# Reading a minibinder's interface with cellulose synthase

A phenylalanine ring sits amid the helices of this site on Sphingomonas cellulose synthase, with aliphatic side chains around it and polar ones toward the edges. Facing it is a 66-residue minibinder that uses two helices and the loop between them.

Target, possibly a single domain: MNAMSEWSTDNATETTAASLLLGSIVAEVGGGATTAQRRAFFRAVGARIAGAHPVGDAQDIAALATSINRLWREHDCGEVRFELAEDGLLITHTGFARRLAPILGGATEKTLRPLLEGAYDAWLHTLGSGADLTTRTLWWSDTEARLKHGR

Starting binder: MTEKEKRKKRQEQIVEFFKILLPLMKDLLGQMIKDGNDPEKVKRFAEFIPPAAEALKEIKEEEKKS

Structure prediction before any mutation:
């Protein structure tokens, strides 16, 4: 944060027709769907995002991170890094919620958590991860999500 | 990037995201019916989809004019 405060207004609260529509869609999904249906819906959204941004030529986890981070940086959705673990792939995504949390409010985690699970699950399956492996969230905050892809 | 350019980019990103959301909302409606969700909630959700699609068209038209 620099001393020139003019930029903070654009980041704090902005209401546009698109932001109001997104907030309304999320609210109506939450009001009509069960918890399981809502999770499946946002996992499907994440999978569609991943399908629109294929990573099929990545040959290692560094190349995968580079490819996905091109998408995240282009859309101001933070940054991911991967780490191999004994029993799977650890996924750390910082800054994903930054632009969306003001719009989503209390629905932020329950919307974005399954969305990230769906996206990373889809990317990893297209790279040959087994169909019985899944992506789940280990820890969530508005600044960082930690996920794991494994059994 | 200017504040005007930031707002336009954000709006374009949200419009692209809606292209993913709206078809999936129709799929969700189908699942809600199949699972026997509360009929009043299902009706409310179904009635929301056409105005949401119309609102998206209006946002896209305003984007082109700017």
């Amino acid at each position: 944060m620099n001393a020139m405060s003019e930029w903070s207004t654009d980041n704090a609260t902005e209401t546009t027709a698109a932001s109001l529509l997104l907030g309304s869609i999320v609210a109506e999904v939450g009001g009509g769907a069960t918890t399981a249906q809502r999770r499946a819906f946002f996992r499907a959204v994440g999978a569609r995002i991943a399908g629109a941004h294929p990573v099929g030529d990545a040959q290692d986890i560094a190349a995968l991170a580079t490819s996905i981070n091109r998408l995240w940086r282009e859309h101001d959705c933070g940054e991911v890094r991967f780490e191999l673990a004994e029993d799977g792939l650890l996924i750390t995504h910082t800054g994903f919620a930054r632009r969306l949390a003001p719009i989503l409010g209390g629905a932020t985690e329950k919307t974005l958590r399954p969305l990230l699970e769906g996206a990373y699950d889809a990317w990893l399956h297209t790279l040959g991860s087994g169909a019985d492996l899944t992506t789940r969230t280990l820890w969530w905050s508005d600044t960082e999500a930690r996920l794991k892809h494994g059994r | 990037m200017t504040e005007k350019e930031k707002r336009k980019k954000r709006q374009e990103q949200i419009v692209e995201f809606f292209k993913i959301l709206l078809p999936l909302m129709k799929d969700l409606l189908g699942q809600m019916i199949k699972d026997g969700n509360d009929p009043e909630k299902v009706k409310r959700f179904a009635e929301f989809i056409p105005p949401a699609a119309e609102a998206l068209k209006e946002i896209k038209e305003e984007e082109k004019k700017s």

That ring is target Phe41. Every structure here, and every gain, loss or tie, is a computational estimate rather than a measurement. Each mutant is built on and compared with the best binder so far, called the reference. Residues belong to the binder unless marked as the target's.

## The first helix and the loop

Ile20 rests against target Val45, Arg48 and Ile49, and Met32 against target Gly32. Is Ile20Met with Met32Ile harmful or helpful to the complex?

Prediction: Very harmful. No reliable bound arrangement emerges, so contacts cannot tell us which edit is responsible.

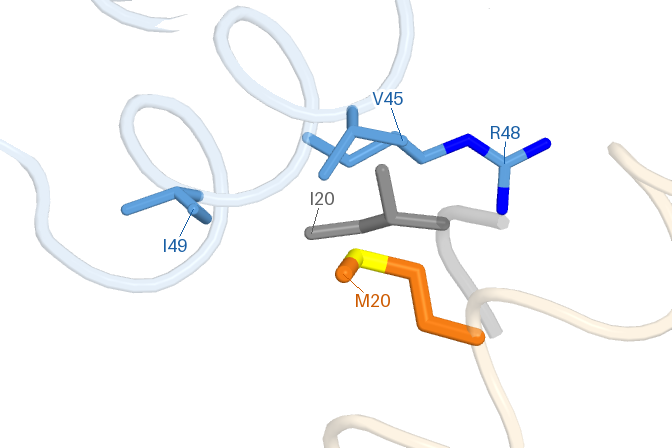
Ile20Met beside target Val45, Arg48 and Ile49, with the old side chain gray, the new one orange and target residues blue. Each close-up shows one of several predicted models, with close polar atoms joined by dashes; the text follows the consensus of the predictions, so the two can differ.

Asn37, in the loop, hydrogen-bonds to target Gln37 and the backbone of target Gly32. Does Asn37His hurt binding?

Prediction: Yes, badly. The binder's placement becomes uncertain, perhaps because a ring cannot reproduce the small amide's hydrogen-bond geometry.

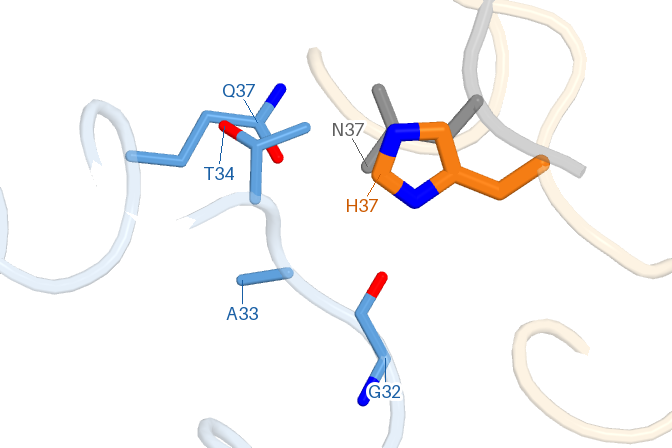
Asn37His beside target Gly32, Ala33, Thr34 and Gln37.

Asp35 also hydrogen-bonds to target Gln37. If you order Asp35Tyr, should you expect better or worse binding than the reference?

Prediction: Worse. Tyrosine only grazes that glutamine, so the lost hydrogen bond is the likely cost.

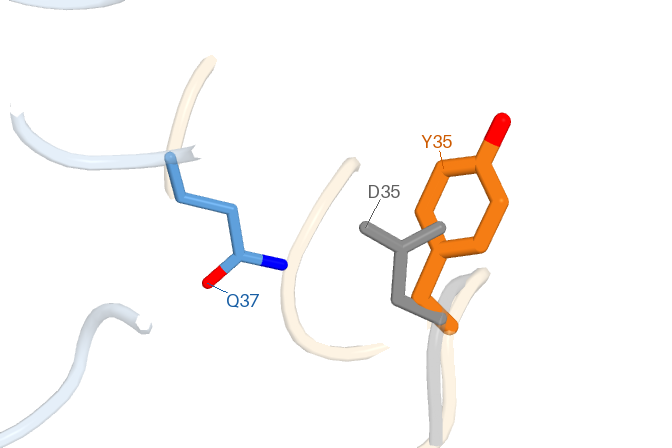
Asp35Tyr beside target Gln37.

## Charged edges and the packing between them

Arg10 forms a salt bridge with target Glu14 but lies near the like charge of target Arg99. Leu24 nestles against target Phe41, Ala44, Val45 and Arg48. Does binding get worse or better with Arg10Tyr and Leu24Gly?

Prediction: Worse, most likely. Tyr10 leans on target Arg99 without the salt bridge, and Gly24 scarcely reaches target Phe41 and Arg48. Either loss could matter, and glycine may also loosen the helix.

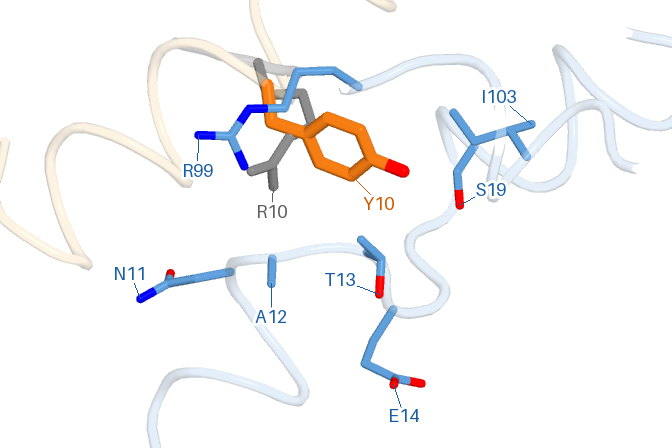
Arg10Tyr with target residues including Glu14, Arg99 and Ile103.

Arg44 pairs its charge with target Glu28. Is Arg44Ala harmful or helpful?

Prediction: Harmful. Alanine hardly reaches the glutamate and carries no charge, which suggests that the salt bridge contributes.

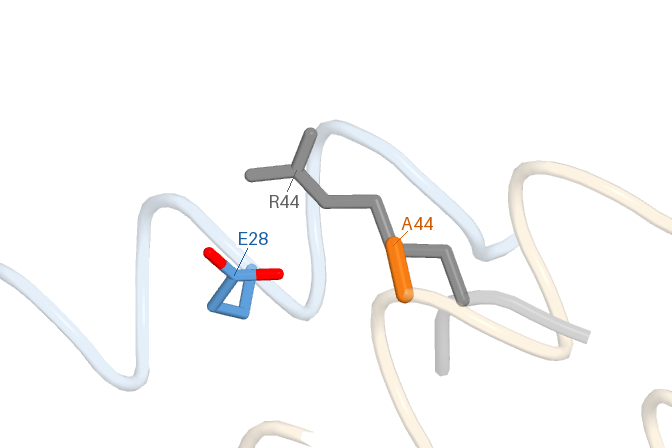
Arg44Ala beside target Glu28.

Phe45 lies against target Glu28 and Val29, while Arg10 bridges to target Glu14. Do Arg10Ile and Phe45Gly hurt binding?

Prediction: Yes, severely. Ile10 touches target Glu14 without pairing charges, and Gly45 keeps little of the ring's contact. Met25 and Lys41 gain some packing, but Gln13 loses its hydrogen bond to target His75, and Phe17 leaves target Val45 and Ile49. The disturbance seems to spread along the interface.

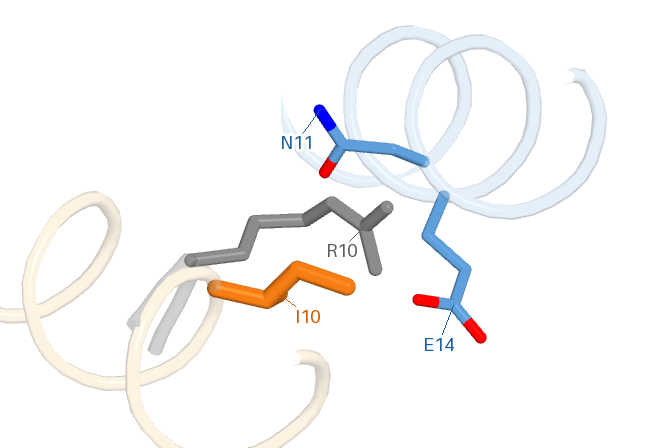
Arg10Ile near target Asn11 and Glu14, with the old binder overlaid on the new pose.

Arg7 just brushes target Asp10. Would an Arg7Thr mutant bind better or worse than the reference?

Prediction: About the same. Threonine finds no lasting partner, and there is probably little to lose here.

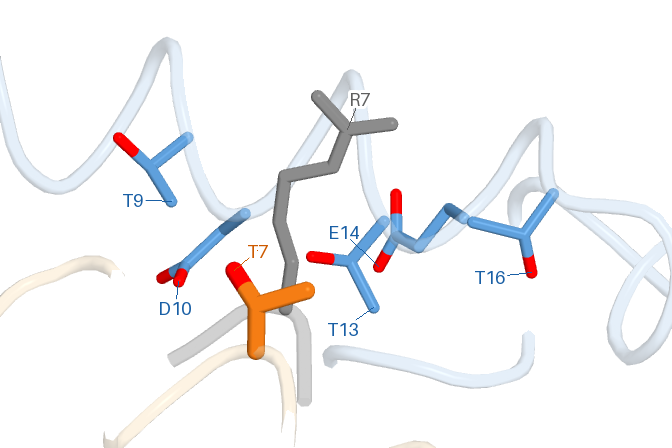
Arg7Thr with target residues including Asp10, Thr13 and Glu14.

## Along both helices and across the loop

Phe48 covers target Ser24, Ile25 and Glu28, while Lys60 has no persistent target contact. Does binding get worse or better with Phe48Arg and Lys60Asp?

Prediction: Better, most likely, and this mutant becomes the reference. Arg48 keeps the same neighbours. Gln13 switches its hydrogen bond from target His75 to target Arg99, Ile14 and Lys41 gain packing, and Leu28 and Ala55 lose some. A positive charge near target Glu28 may help, but neither edit is tested alone.

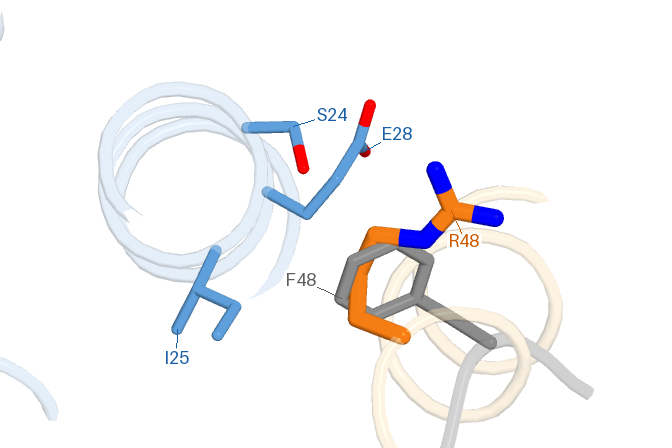
Phe48Arg beside target Ser24, Ile25 and Glu28.

Arg10 now touches target Arg99 as well as bridging to target Glu14, and Asp35 still bonds to target Gln37. Is Arg10Asp with Asp35Leu harmful or helpful?

Prediction: Very harmful. The complex has no dependable structure. Repulsion from target Glu14 and leucine's inability to replace the hydrogen bond are both plausible causes.

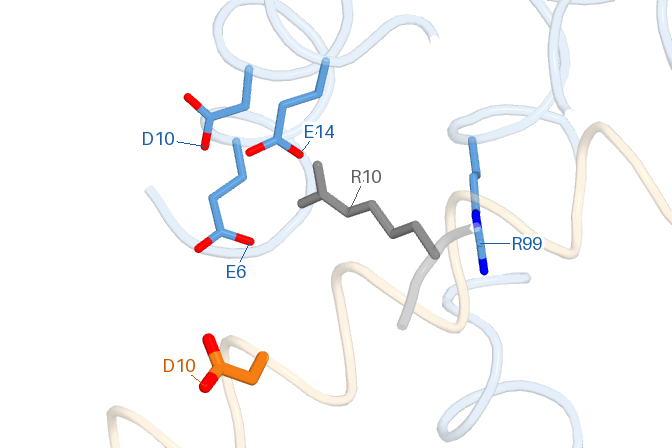
Arg10Asp overlaid on the earlier pose, near target Glu6, Asp10, Glu14 and Arg99.

Gln11 touches target Thr16 and Ala18, and Asn37 ties the loop to target Gly32 and Gln37. Do Gln11Tyr and Asn37Gln hurt binding?

Prediction: Yes, greatly. The binder cannot be placed with confidence. Glutamine may be too long for the loop's hydrogen bonds, though the bulky tyrosine could also be at fault.

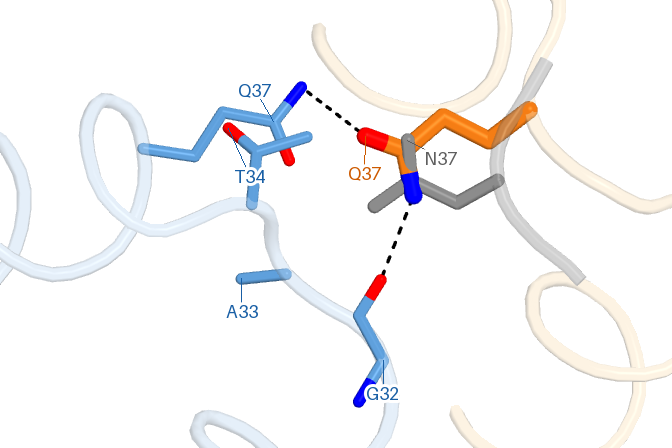
Asn37Gln beside target Gly32, Ala33, Thr34 and Gln37.

## The hydrophobic face and its loop end

Phe17 contacts target Leu22, Val45 and Ile49, while Gln11 sits by target Thr16 and Ala18. If you order Gln11Asp with Phe17Leu, should you expect better or worse binding?

Prediction: Neither; it is about the same. Asp11 hydrogen-bonds to target Thr16, and Leu17 retains only target Leu22. A polar gain may offset lost packing, or both may matter little.

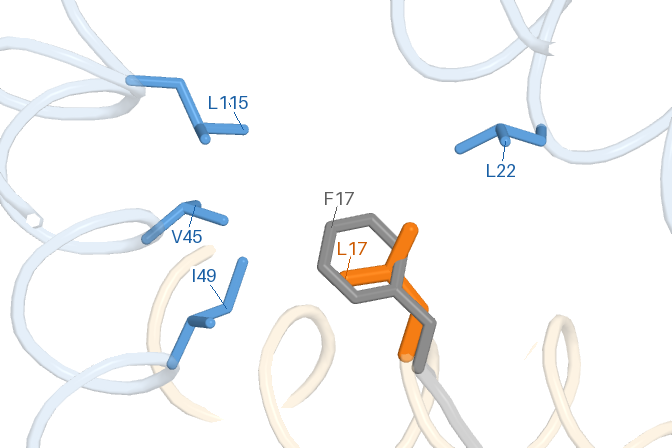
Phe17Leu among target Leu22, Val45, Ile49 and Leu115.

Phe18 presses against target Leu21, Leu22 and Ile25. Does binding get worse or better with Phe18Ile?

Prediction: Better, most likely, and the edit joins the reference. Ile18 meets target Ala18, Leu21 and Leu22. Ile14 reaches target Ile103, Phe17 reaches target Leu115, and Lys9 hydrogen-bonds to the backbone of target Glu74, although Arg10's salt bridge and packing against target Ile49 are lost. The smaller, branched side chain may let the helix settle more favorably.

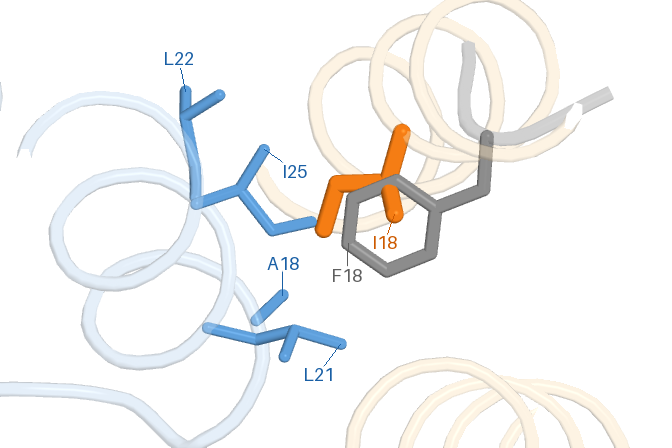
Phe18Ile among target Ala18, Leu21, Leu22 and Ile25.

Met32 lies over target Gly32. Is Met32Ser harmful or helpful?

Prediction: Very harmful. No trustworthy pose remains. Glycine leaves the target's backbone exposed, and a long, flexible methionine can probably cover it where serine cannot.

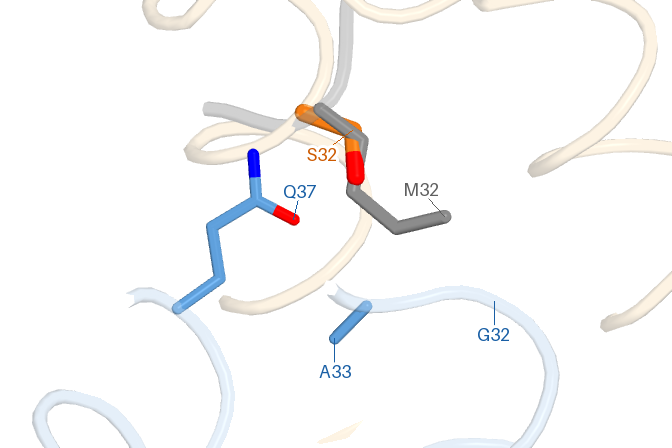
Met32Ser overlaid on the earlier pose, near target Gly32, Ala33 and Gln37.

Ile18 meets target Ala18, Leu21 and Leu22, and Leu24 meets target Phe41, Ala44, Val45 and Arg48. Do Ile18Leu and Leu24Thr hurt binding?

Prediction: Yes, they do. Both positions keep their neighbours, target Arg48 gains a hydrogen bond from Thr24 and a salt bridge from Asp27, and Ile20 regains target Ile49. These contacts do not explain the decline.

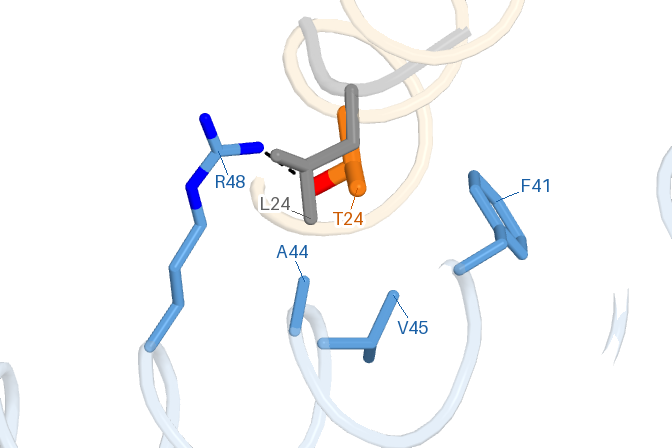
Leu24Thr among target Phe41, Ala44, Val45 and Arg48.

Met25 touches target Ile25 and Phe41, while Asn37 bonds to target Gly32 and Gln37. Would Met25Ile with Asn37His bind better or worse than the reference?

Prediction: Far worse. The bound position is unresolved. Asn37His does similar damage alone, so it may suffice here, leaving the effect of Met25Ile unknown.

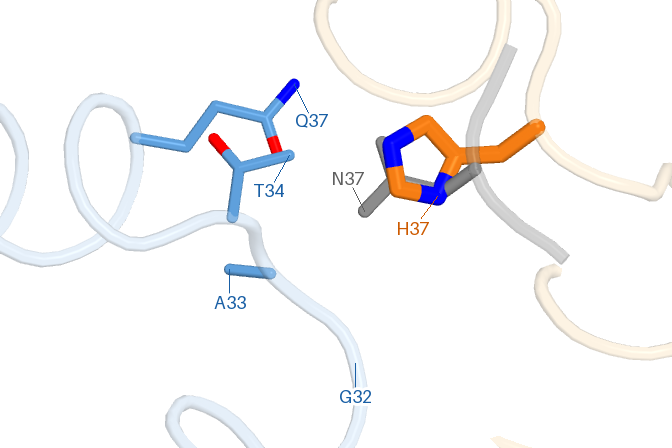
Asn37His near target Gly32, Ala33, Thr34 and Gln37.

## The polar rims

Gln13 now rests against target His75. Does binding get worse or better with Gln13Lys?

Prediction: Most likely neither. Lys13 keeps that contact and adds a salt bridge to target Glu74, but Lys9 loses its bond to that glutamate's backbone, and Leu21 leaves target Ile25. The changes may cancel.

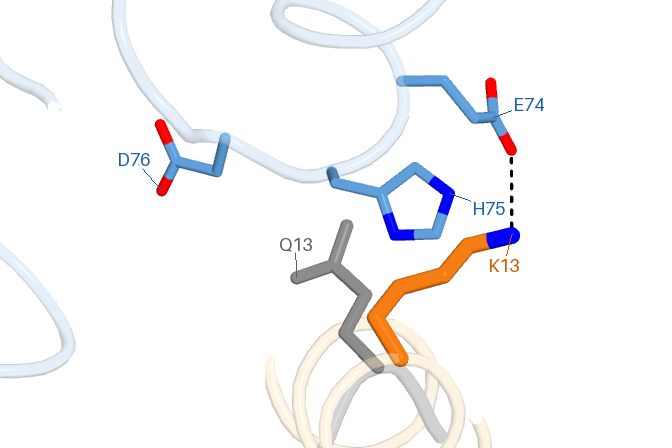
Gln13Lys beside target Glu74, His75 and Asp76.

In the reference, Gln13 touches target His75, and Arg48 forms a salt bridge with target Glu28. Is Gln13Asn with Arg48Phe harmful or helpful?

Prediction: Helpful, and this mutant becomes the reference. Asn13 hydrogen-bonds to the backbone and side chain of target His75, while the restored Phe48 covers target Ser24, Ile25 and Glu28. The shorter amide may suit the histidine, though the gain cannot be assigned to either edit alone.

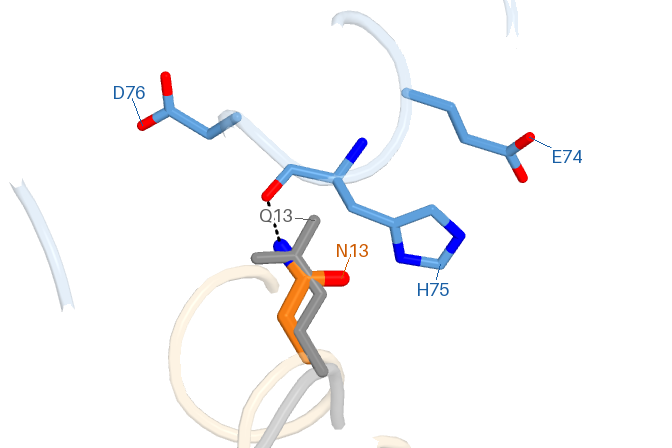
Gln13Asn beside target Glu74, His75 and Asp76.

With Phe48 back against target Ser24, Ile25 and Glu28, does Phe48Ser hurt binding?

Prediction: No, it is essentially unchanged, and the reference stays. Ser48 touches only target Glu28. Ala52 picks up target Ile25 as Ile18 and Leu21 lose it, so the ring appears dispensable.

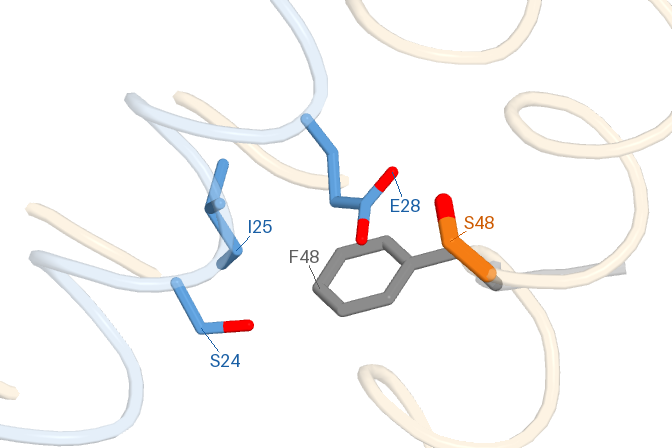
Phe48Ser beside target Ser24, Ile25 and Glu28.

## The whole interface

The best design carries Gln13Asn, Phe18Ile and Lys60Asp, with position 48 back at phenylalanine. Its interface is confidently modelled, and it is predicted to be far better than the start.

Final binder: MTEKEKRKKRQENIVEFIKILLPLMKDLLGQMIKDGNDPEKVKRFAEFIPPAAEALKEIDEEEKKS

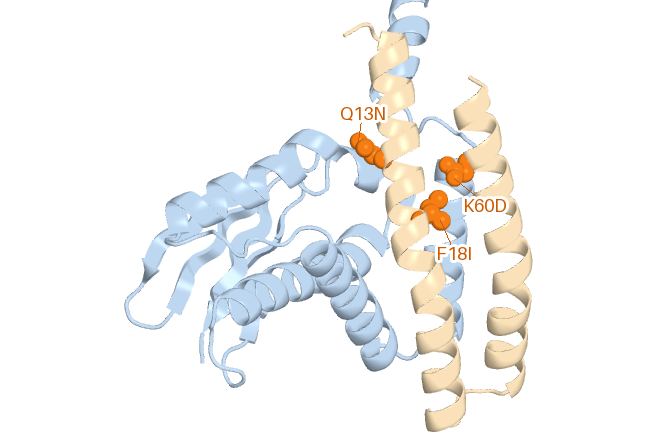
The final complex, with the target pale blue, the binder pale orange and side chains that differ from the start as orange spheres.

What does this target want? The predictions favor a nonpolar stripe of Ile14, Phe17, Ile18, Ile20, Leu21, Leu24, Met25 and Leu28 across the surface around target Leu22, Ile25, Phe41 and Val45. Bigger is not always better, since isoleucine outperforms phenylalanine at position 18.

Around that stripe, they favor a long Met32 over target Gly32, short hydrogen-bonding Asp35 and Asn37 at target Gln37, and a positive Arg44 opposite target Glu28. Asn13 at target His75, and nonpolar bulk at Leu24 and Phe45, also look preferable, though that evidence comes from paired edits. Positions 7 and 48 appear tolerant.

Above all, the predictions advise against disturbing the end of the first helix and the loop: every mutant that alters position 32, 35 or 37 fares worse, as does each that puts glycine into a contacting helix.